# Fitting an antibody to a helix-and-loop surface of a NIPSNAP domain

A surface that mixes small residues, exposed hydrophobic groups and opposite charges poses an awkward chemical problem. A binder must cover the nonpolar parts while leaving the polar groups satisfied, either by its own atoms or by water. The site here, on a NIPSNAP domain-containing protein from Hyphomicrobiales, was of this kind, and the binder was an antibody Fv. Every structure and every change in binding described below was predicted by computer, and none was measured.

Target sequence: MYMRVTTFKVDPARLPELAQRVQDMKRLANVIPGLVSSHVAWRSDGHGTVVGIYESQERATAAVKRIQAMWGVMASLVTEAPRVDAYDVVAPMLAKD

Starting antibody: VH: QVQLQESGPGLVAPSQSLSITCTVSGFSVSSYMFNWVRQPPGKGLEWLGMILWDDGDSYNSALKSRLSISKDNSKSQVFLKMNSLHTDDTARYYCARLKKSKIDYWGQGTTVTVSS VL: DIVLTQSPASLSASVGETVTITCRASGNVGTDLAWYQQKQGKSPQLLVYYGNKRADGVPSRFSGSGSGTQYSLKINSLQPDDFGSYYCQHFYNMPPTFGGGTKLEIK

The predicted pose of the binder on its target:
């Protein structure tokens, strides 16, 4: 398992538009091979985070163009370049149902 | 002081390739997005493509097969390449800095003439 | 792709007049619409962004309005320096596109 954590910032006045862009990105995310889970969260001050979990680092590397396309949907909203942190060890904390 | 300066070949023959360099100063290339825009003589502005902070690129759908945009953060440069030139590609070519849904700085542009 | 249709394509006016240029989008562009001024022989310059916010140094006689699919640029009390071409552009989604432009000429 491989995790990508991307932090971003938008103008708080544009948060309703962020919510719409997230809905538009769902189609792009759902076609990424090897993406296990993806969540977007944000605060009222405009700070946000995307957490993507991939089957492997190889899958995440192969997804780079598709990840870039999703950030293309967000490009007009971000106030600074997003920062990416990646983790090659991922431990699930919850029992699977 | 923010500056963008385009440098291109001037005159190019049809079917050949165009390469334009945008040299940037006064800010970090890695923190911004960049657009390429052209303007044929006497005509309007046409968006060609852009490059994001993470090297993600996007292109005008009608021109996509002939365009590539790249950058070199260490040299403070952004590049446009266009293949298979036609005389219709004669235009002034601009690089432009993008942030927060606006182009806030434009280069002076460089004129490219495609002629046999 | 979202198409921006500017009207009129050209316009003649006298110094001191008030003019309005329109930009219609084929789909919702939210607040991601900007206006640029291009004087003959010069690079474009930003006038208005987010539909209605003036860029730094732009005189208050320029005003943008509209939302969704209908946008306008209004120029009150035209000055000699205001003649040139005006373009709208959206950055709502990819690809960002320009309107066809409006040429404003002195009468």
């Amino acid at each position: 398992m491989y995790m990508r954590v991307t932090t971003f910032k938008v103008d708080p006045a544009r948060l309703p538009e962020l919510a719409q862009r997230v809905q538009d990105m769902k189609r792009l995310a759902n076609v990424i091979p090897g993406l296990v889970s993806s969540h977007v969260a944000w605060r009222s001050d405009g700070h946000g985070t995307v957490v993507g979990i991939y089957e492997s680092q190889e899958r995440a590397t192969a997804a780079v163009k598709r990840i870039q396309a999703m950030w293309g949907v967000m490009a007009s909203l971000v106030t600074e370049a997003p920062r990416v942190d990646a983790y090659d060890v991922v431990a699930p904390m919850l029992a699977k149902d | 002081q923010v500056q963008l300066q385009e440098s291109g070949p001037g005159l190019v023959a049809p079917s050949q390739s165009l390469s334009i360099t945008c040299t940037v100063s006064g800010f970090s290339v890695s923190s911004y997005m960049f657009n390429w825009v052209r303007q044929p003589p006497g005509k309007g502005l046409e968006w060609l493509g852009m490059i994001l902070w993470d090297d993600g690129d996007s292109y005008n759908s009608a021109l996509k097969s002939r365009l590539s945009i790249s950058k070199d953060n260490s040299k403070s440069q952004v590049f446009l390449k266009m293949n298979s030139l036609h005389t219709d590609d004669t235009a002034r070519y601009y690089c432009a800095r993008l942030k927060k849904s606006k182009i806030d700085y434009w280069g002076q542009g460089t004129t490219v003439t495609v002629s046999s | 792709d979202i198409v921006l249709t500017q009207s009129p394509a050209s316009l003649s006016a006298s110094v001191g007049e008030t003019v309005t240029i329109t930009c219609r989008a084929s789909g919702n562009v939210g607040t991601d619409l900007a206006w640029y001024q291009q004087k003959q022989g010069k690079s474009p310059q930003l006038l208005v962004y987010y539909g209605n916010k003036r860029a730094d140094g732009v005189p208050s006689r320029f005003s943008g309005s509209g939302s969704g699919t209908q946008y306008s640029l209004k120029i009150n009390s035209l000055q000699p320096d205001d003649f040139g071409s005006y373009y709208c552009q959206h950055f709502y989604n990819m690809p960002p596109t320009f309107g066809g432009g409006t040429k404003l000429e002195i009468k």

Residues are numbered sequentially along each chain, without an antibody numbering scheme.

In the starting model, the heavy chain lay against target Gln68, Trp71, Ala75 and Ser76, all helical, and the loop that followed. Heavy-chain Trp53 spanned target Trp71, Ala75, Val78, Ala81 and Pro82. Light-chain Asp32 formed salt bridges with target Arg14 and Arg21, close to the like charge of target Glu17. Each new design was built on the best design so far and compared with it.

## Around target Ala75 and Ser76

The first replacement, heavy-chain p.Lys100Arg, changed a CDR-H3 residue that rested against target Thr79. This design was a poorer predicted binder than the start. Arginine lay against the same threonine, so its broader charged group apparently added bulk without finding a new partner.

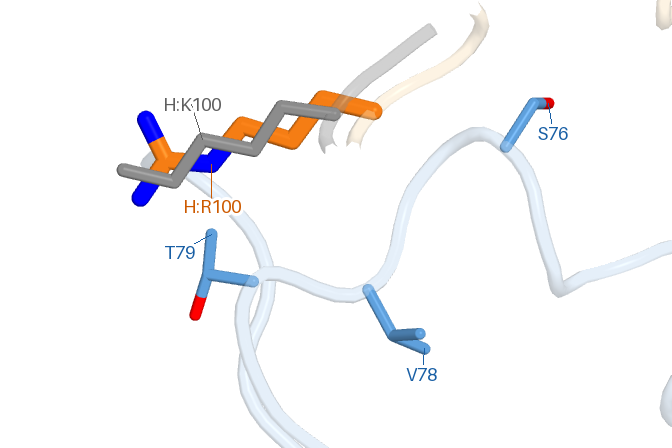
Heavy-chain p.Lys100Arg is shown near target Ser76, Val78 and Thr79, with the old side chain gray, the new one orange and target residues blue. Throughout, dashed lines are the polar contacts of just the one model drawn; only those that persist from model to model count as bonds in the text.

Next door, heavy-chain p.Ser101Asp replaced a serine that hydrogen-bonded to target Arg14 and the backbone of target Ser76. The result was a poorer predicted binder, and the model could not place it with confidence. Aspartate might seem a natural partner for arginine, but a charge close to the target backbone may have been costly to strip of water.

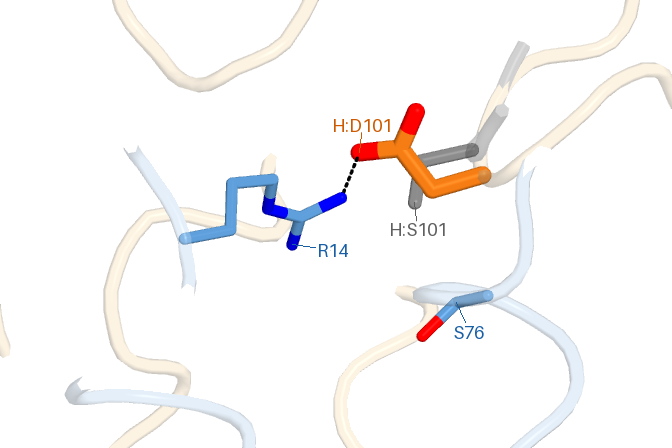
Heavy-chain p.Ser101Asp is shown with target Arg14 and Ser76.

In CDR-H2, heavy-chain p.Leu52Ile altered a side chain that sat against target Ala75. Modest as it looked, it gave a far poorer predicted binder with no reliable binding geometry. Isoleucine branches closer to the backbone than leucine, which may have disturbed the loop or the neighboring heavy-chain Trp53.

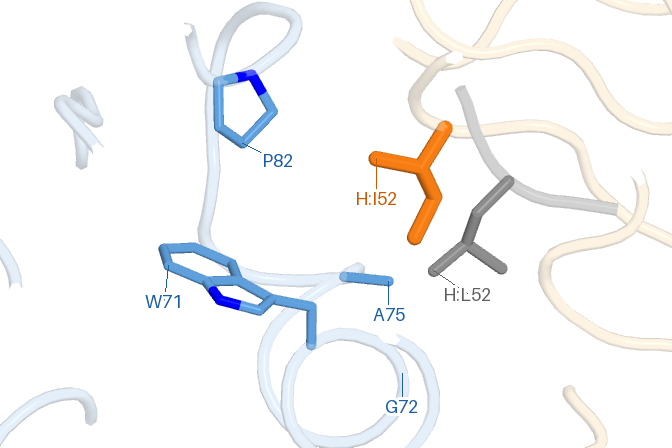
Heavy-chain p.Leu52Ile is shown with target Trp71, Gly72, Ala75 and Pro82.

Heavy-chain p.Ser101Gly + light-chain p.Tyr50Val changed the same hydrogen-bonding serine along with a CDR-L2 tyrosine that grazed target Arg14. This design was about as good a predicted binder as the start, which remained the best design so far. Glycine only brushed target Ser76, and valine made no consistent contact. Either the serine's hydrogen bonds were dispensable or the two replacements offset each other.

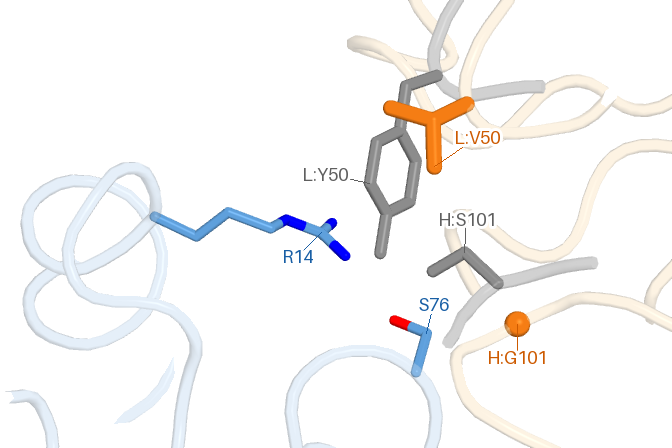
Heavy-chain p.Ser101Gly + light-chain p.Tyr50Val is shown with target Arg14 and Ser76.

## From target Gln68 to the adjoining loop

Heavy-chain p.Gly56Arg put a long, charged side chain at a CDR-H2 position that had only skimmed target Gln68. A far poorer predicted binder resulted, and its placement was uncertain. Glycine needs little room and allows backbone angles that other residues resist, and either property could have mattered here.

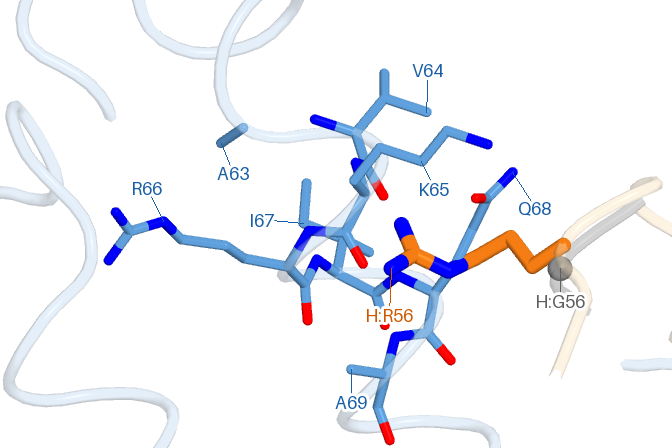
Heavy-chain p.Gly56Arg, laid onto the earlier design's pose, is shown beside target residues Ala63 through Ala69.

In CDR-L3, light-chain p.Phe91Gln replaced a residue that pressed against target Ser76 and hydrogen-bonded to it through its own backbone. The design was a poorer predicted binder. No trustworthy arrangement emerged, but a flexible, polar glutamine plausibly lacked the firm packing surface of the ring.

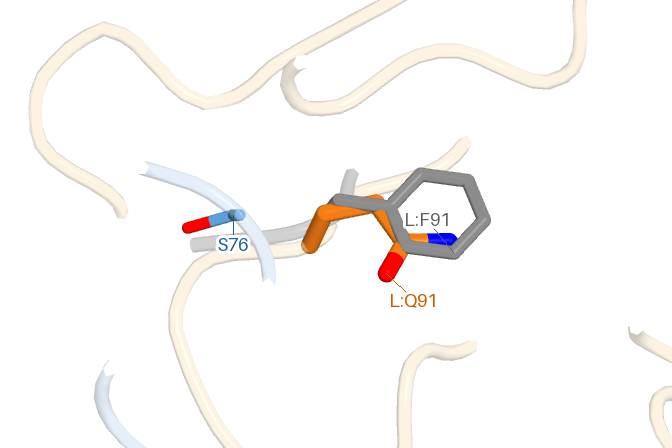
Light-chain p.Phe91Gln is shown with target Ser76.

Heavy-chain p.Lys100Ser returned to the lysine lying against target Thr79. It produced a better predicted binder and became the best design so far. The serine hydrogen-bonded to target Arg14 and the backbone of target Ser76, while its own backbone bonded to that of target Val78. Heavy-chain Ser101 traded a hydrogen bond to the Ser76 backbone for packing against that residue. A short, neutral side chain probably let the loop settle closer than lysine or arginine had, and it removed a positive charge near target Arg14.

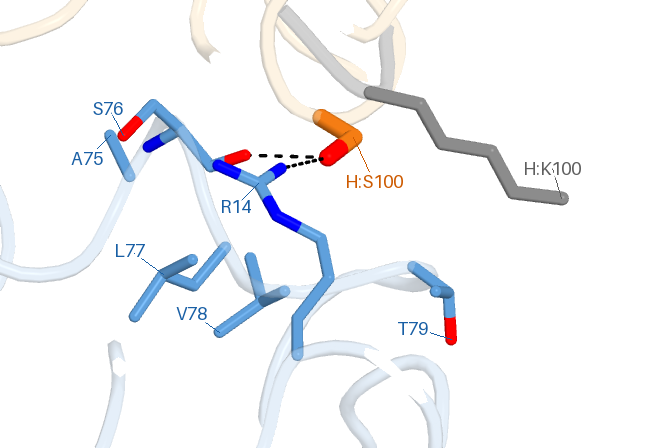
Heavy-chain p.Lys100Ser is shown with target Arg14 and residues Ala75 through Thr79.

On that background came heavy-chain p.Ser31Glu + p.Asp54Asn. The CDR-H1 serine had lightly touched target Glu80 and Ala81, and the CDR-H2 aspartate had used its backbone to hydrogen-bond to target Gln68. Together the replacements made a better predicted binder, and both were carried forward.

Heavy-chain Asn54 kept the hydrogen bond and also packed against target Gln68, whereas heavy-chain Glu31 only grazed target Ala81. Elsewhere, heavy-chain Ser101 lost a backbone hydrogen bond with target Ser76, light-chain Thr31 lost its hydrogen bond to target Glu17, and light-chain Tyr50 stopped packing on target Arg14. A neutral amide may have been easier to bury than a carboxylate, but neither replacement was tested alone, so the credit could not be divided.

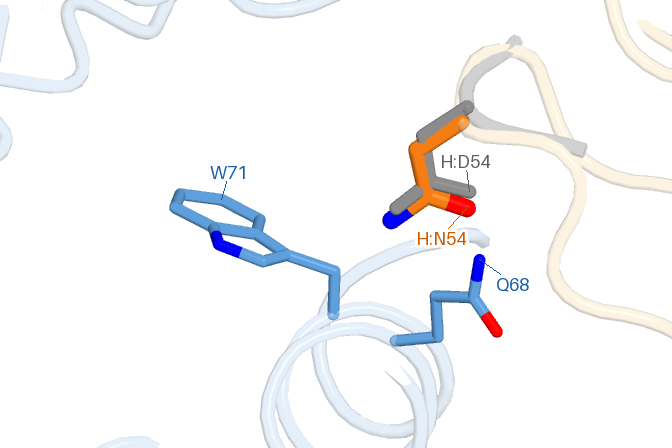
Heavy-chain p.Asp54Asn is shown with target Gln68 and Trp71.

The next design was heavy-chain p.Ser100Tyr + light-chain p.Tyr92Gln. At this stage the serine bonded to the backbone of target Ser76, and the tyrosine's backbone bonded to target Arg21. The pair gave a poorer predicted binder than the best design so far. Heavy-chain Tyr100 lay against target Val78 and Thr79 and bonded to the Thr79 backbone instead, while light-chain Gln92 kept the bond to target Arg21. The loss was consistent with a preference for a small residue at heavy-chain position 100, although the glutamine may have contributed.

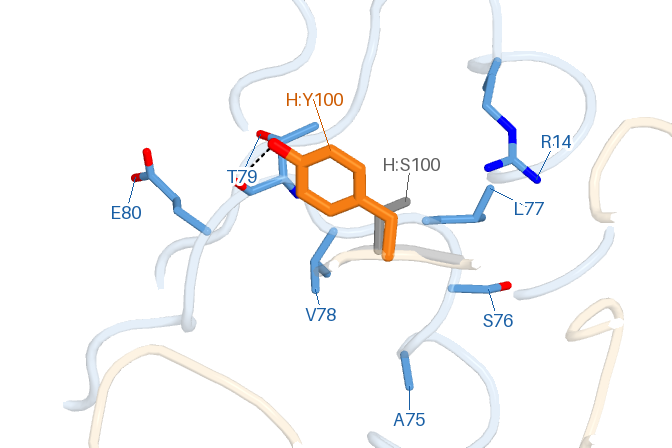
Heavy-chain p.Ser100Tyr is shown with target Arg14 and residues Ala75 through Glu80.

Heavy-chain p.Asn54Gln lengthened the amide that packed against target Gln68 and bonded to it through the backbone. This was a poorer predicted binder. The hydrogen bond survived but the packing did not, suggesting that the extra methylene carried the side chain out of its snug position.

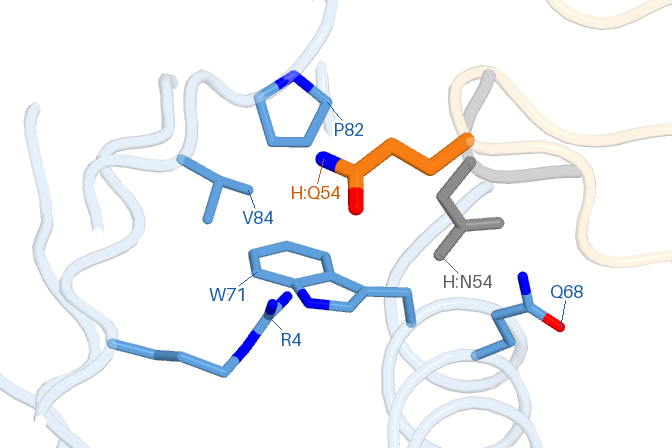
Heavy-chain p.Asn54Gln is shown with target Arg4, Gln68, Trp71, Pro82 and Val84.

## The helical face and the charged patch

In CDR-H1, heavy-chain p.Met33Glu replaced a methionine resting on target Ala75. The design was a far poorer predicted binder, for which the model found no dependable fit. An alanine methyl group offers nothing to a carboxylate, so burying the charge there was probably expensive.

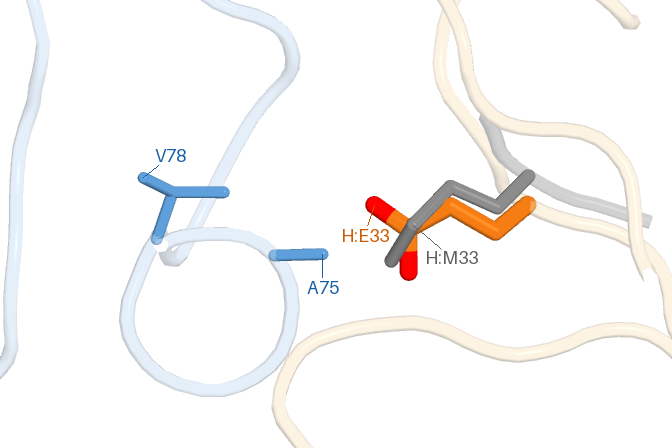
Heavy-chain p.Met33Glu is shown with target Ala75 and Val78.

Light-chain p.Tyr50Leu changed the tyrosine that now only brushed target Asp11 and Arg14. A better predicted binder emerged and took over as the best design so far. Leucine made just a glancing contact with target Arg14, so the contacts did not explain the gain. Valine had been tried here only alongside another replacement, which prevented a clean comparison.

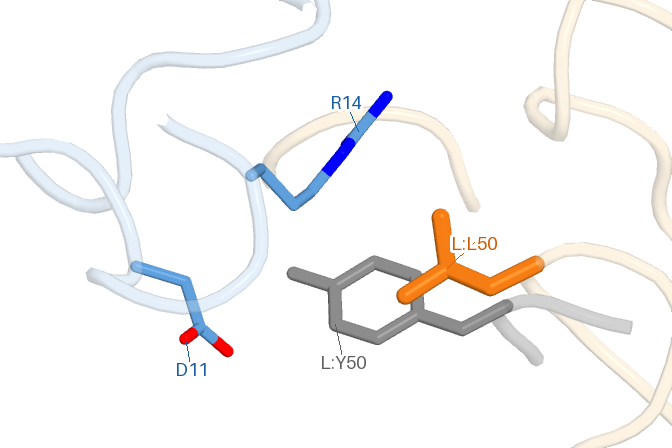
Light-chain p.Tyr50Leu is shown with target Asp11 and Arg14.

Heavy-chain p.Ser58Phe introduced a ring at a CDR-H2 position that had no consistent contact with the target. This design was a better predicted binder, and the replacement was kept. The phenylalanine lay over target Ala69 and Gly72. In addition, heavy-chain Leu52 now packed against target Trp71, and light-chain Met94 against target Gly72. Alanine and glycine leave a shallow patch on a helix, and the flat ring probably covered surface that serine could not reach.

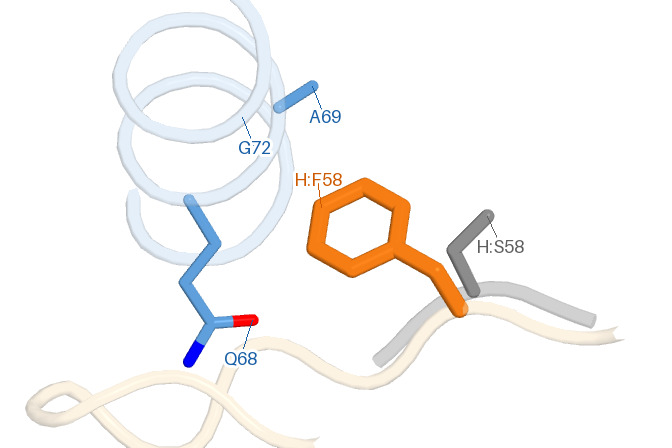
Heavy-chain p.Ser58Phe is shown with target Gln68, Ala69 and Gly72.

Light-chain p.Tyr92Glu placed an acid at the position whose backbone bonded to target Arg21. The design was neither a clearly better nor a clearly poorer predicted binder, and it was not carried forward. Glutamate kept the backbone bond and formed a salt bridge with target Arg21, but it also approached the negative target Glu17. Light-chain Asp32 lost both its own salt bridge to Arg21 and its proximity to Glu17. Heavy-chain Ser101 exchanged packing on target Ser76 for hydrogen bonds to target Arg14 and the Ser76 backbone. The charge interactions seemed to have been reshuffled with little net benefit.

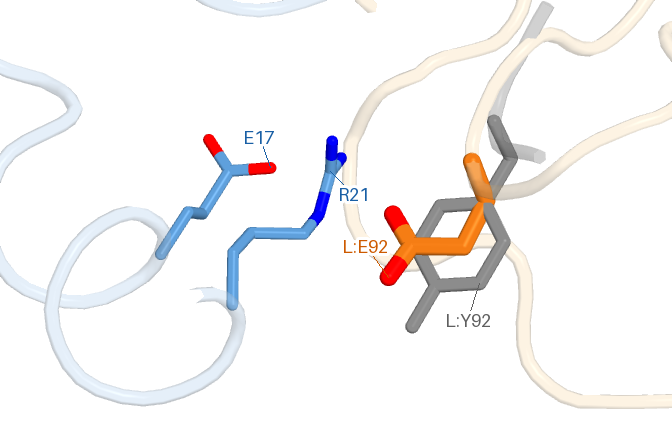
Light-chain p.Tyr92Glu is shown with target Glu17 and Arg21.

Heavy-chain p.Gly56Ser added a small side chain to the glycine that skimmed target Gln68. It yielded a poorer predicted binder, even though the serine packed against that glutamine and heavy-chain Asn54 gained a hydrogen bond to its backbone. These contacts did not account for the loss. Since arginine had also fared badly, the loop may have depended on glycine's conformational freedom.

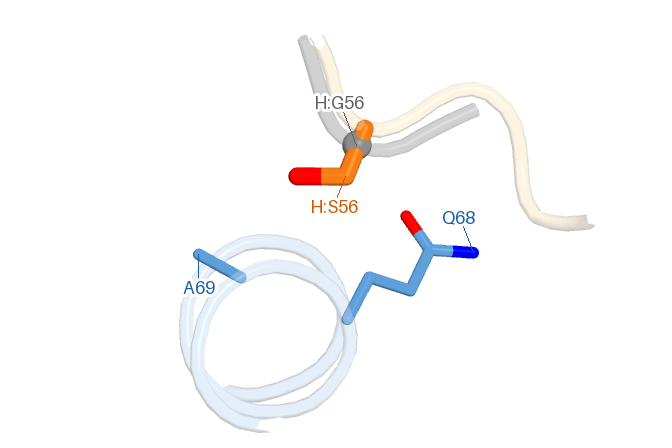
Heavy-chain p.Gly56Ser is shown with target Gln68 and Ala69.

## The interface as a whole

The best design overall carried heavy-chain p.Ser31Glu + p.Asp54Asn + p.Ser58Phe + p.Lys100Ser and light-chain p.Tyr50Leu. It was a far better predicted binder than the start, and its interface was modelled with confidence.

Final antibody: VH: QVQLQESGPGLVAPSQSLSITCTVSGFSVSEYMFNWVRQPPGKGLEWLGMILWNDGDFYNSALKSRLSISKDNSKSQVFLKMNSLHTDDTARYYCARLKSSKIDYWGQGTTVTVSS VL: DIVLTQSPASLSASVGETVTITCRASGNVGTDLAWYQQKQGKSPQLLVYLGNKRADGVPSRFSGSGSGTQYSLKINSLQPDDFGSYYCQHFYNMPPTFGGGTKLEIK

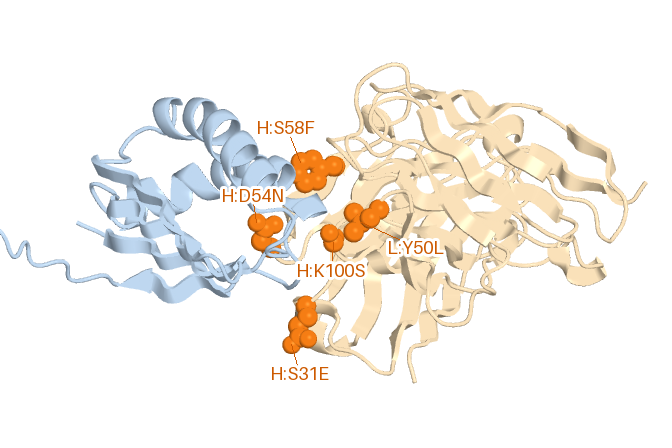
The final complex is shown with the target pale blue, the binder pale orange and the side chains that differ from the start as orange spheres.

The predictions favored a nonpolar cover over target Ala69, Trp71, Gly72 and Ala75, supplied by heavy-chain Met33, Leu52, Trp53 and Phe58 with light-chain Phe91 and Met94. Heavy-chain Trp53, which was never varied, also reached target Val78, Ala81 and Pro82. Near target Ser76, they favored a small, neutral hydrogen-bonding residue at heavy-chain position 100. Beside target Gln68, they preferred asparagine to glutamine at heavy-chain position 54, and glycine at position 56. At the charged patch, light-chain Asp32 paired with target Arg14 and Arg21, leucine was preferred to tyrosine at light-chain position 50, and another acid at position 92 brought no clear gain.

The predictions disfavored acids at heavy-chain positions 33 and 101, long basic side chains at heavy-chain position 100, isoleucine at heavy-chain position 52, and glutamine in place of the light-chain Phe91 ring. Overall, they favored close nonpolar packing on the helix, with short, neutral polar groups at its edges.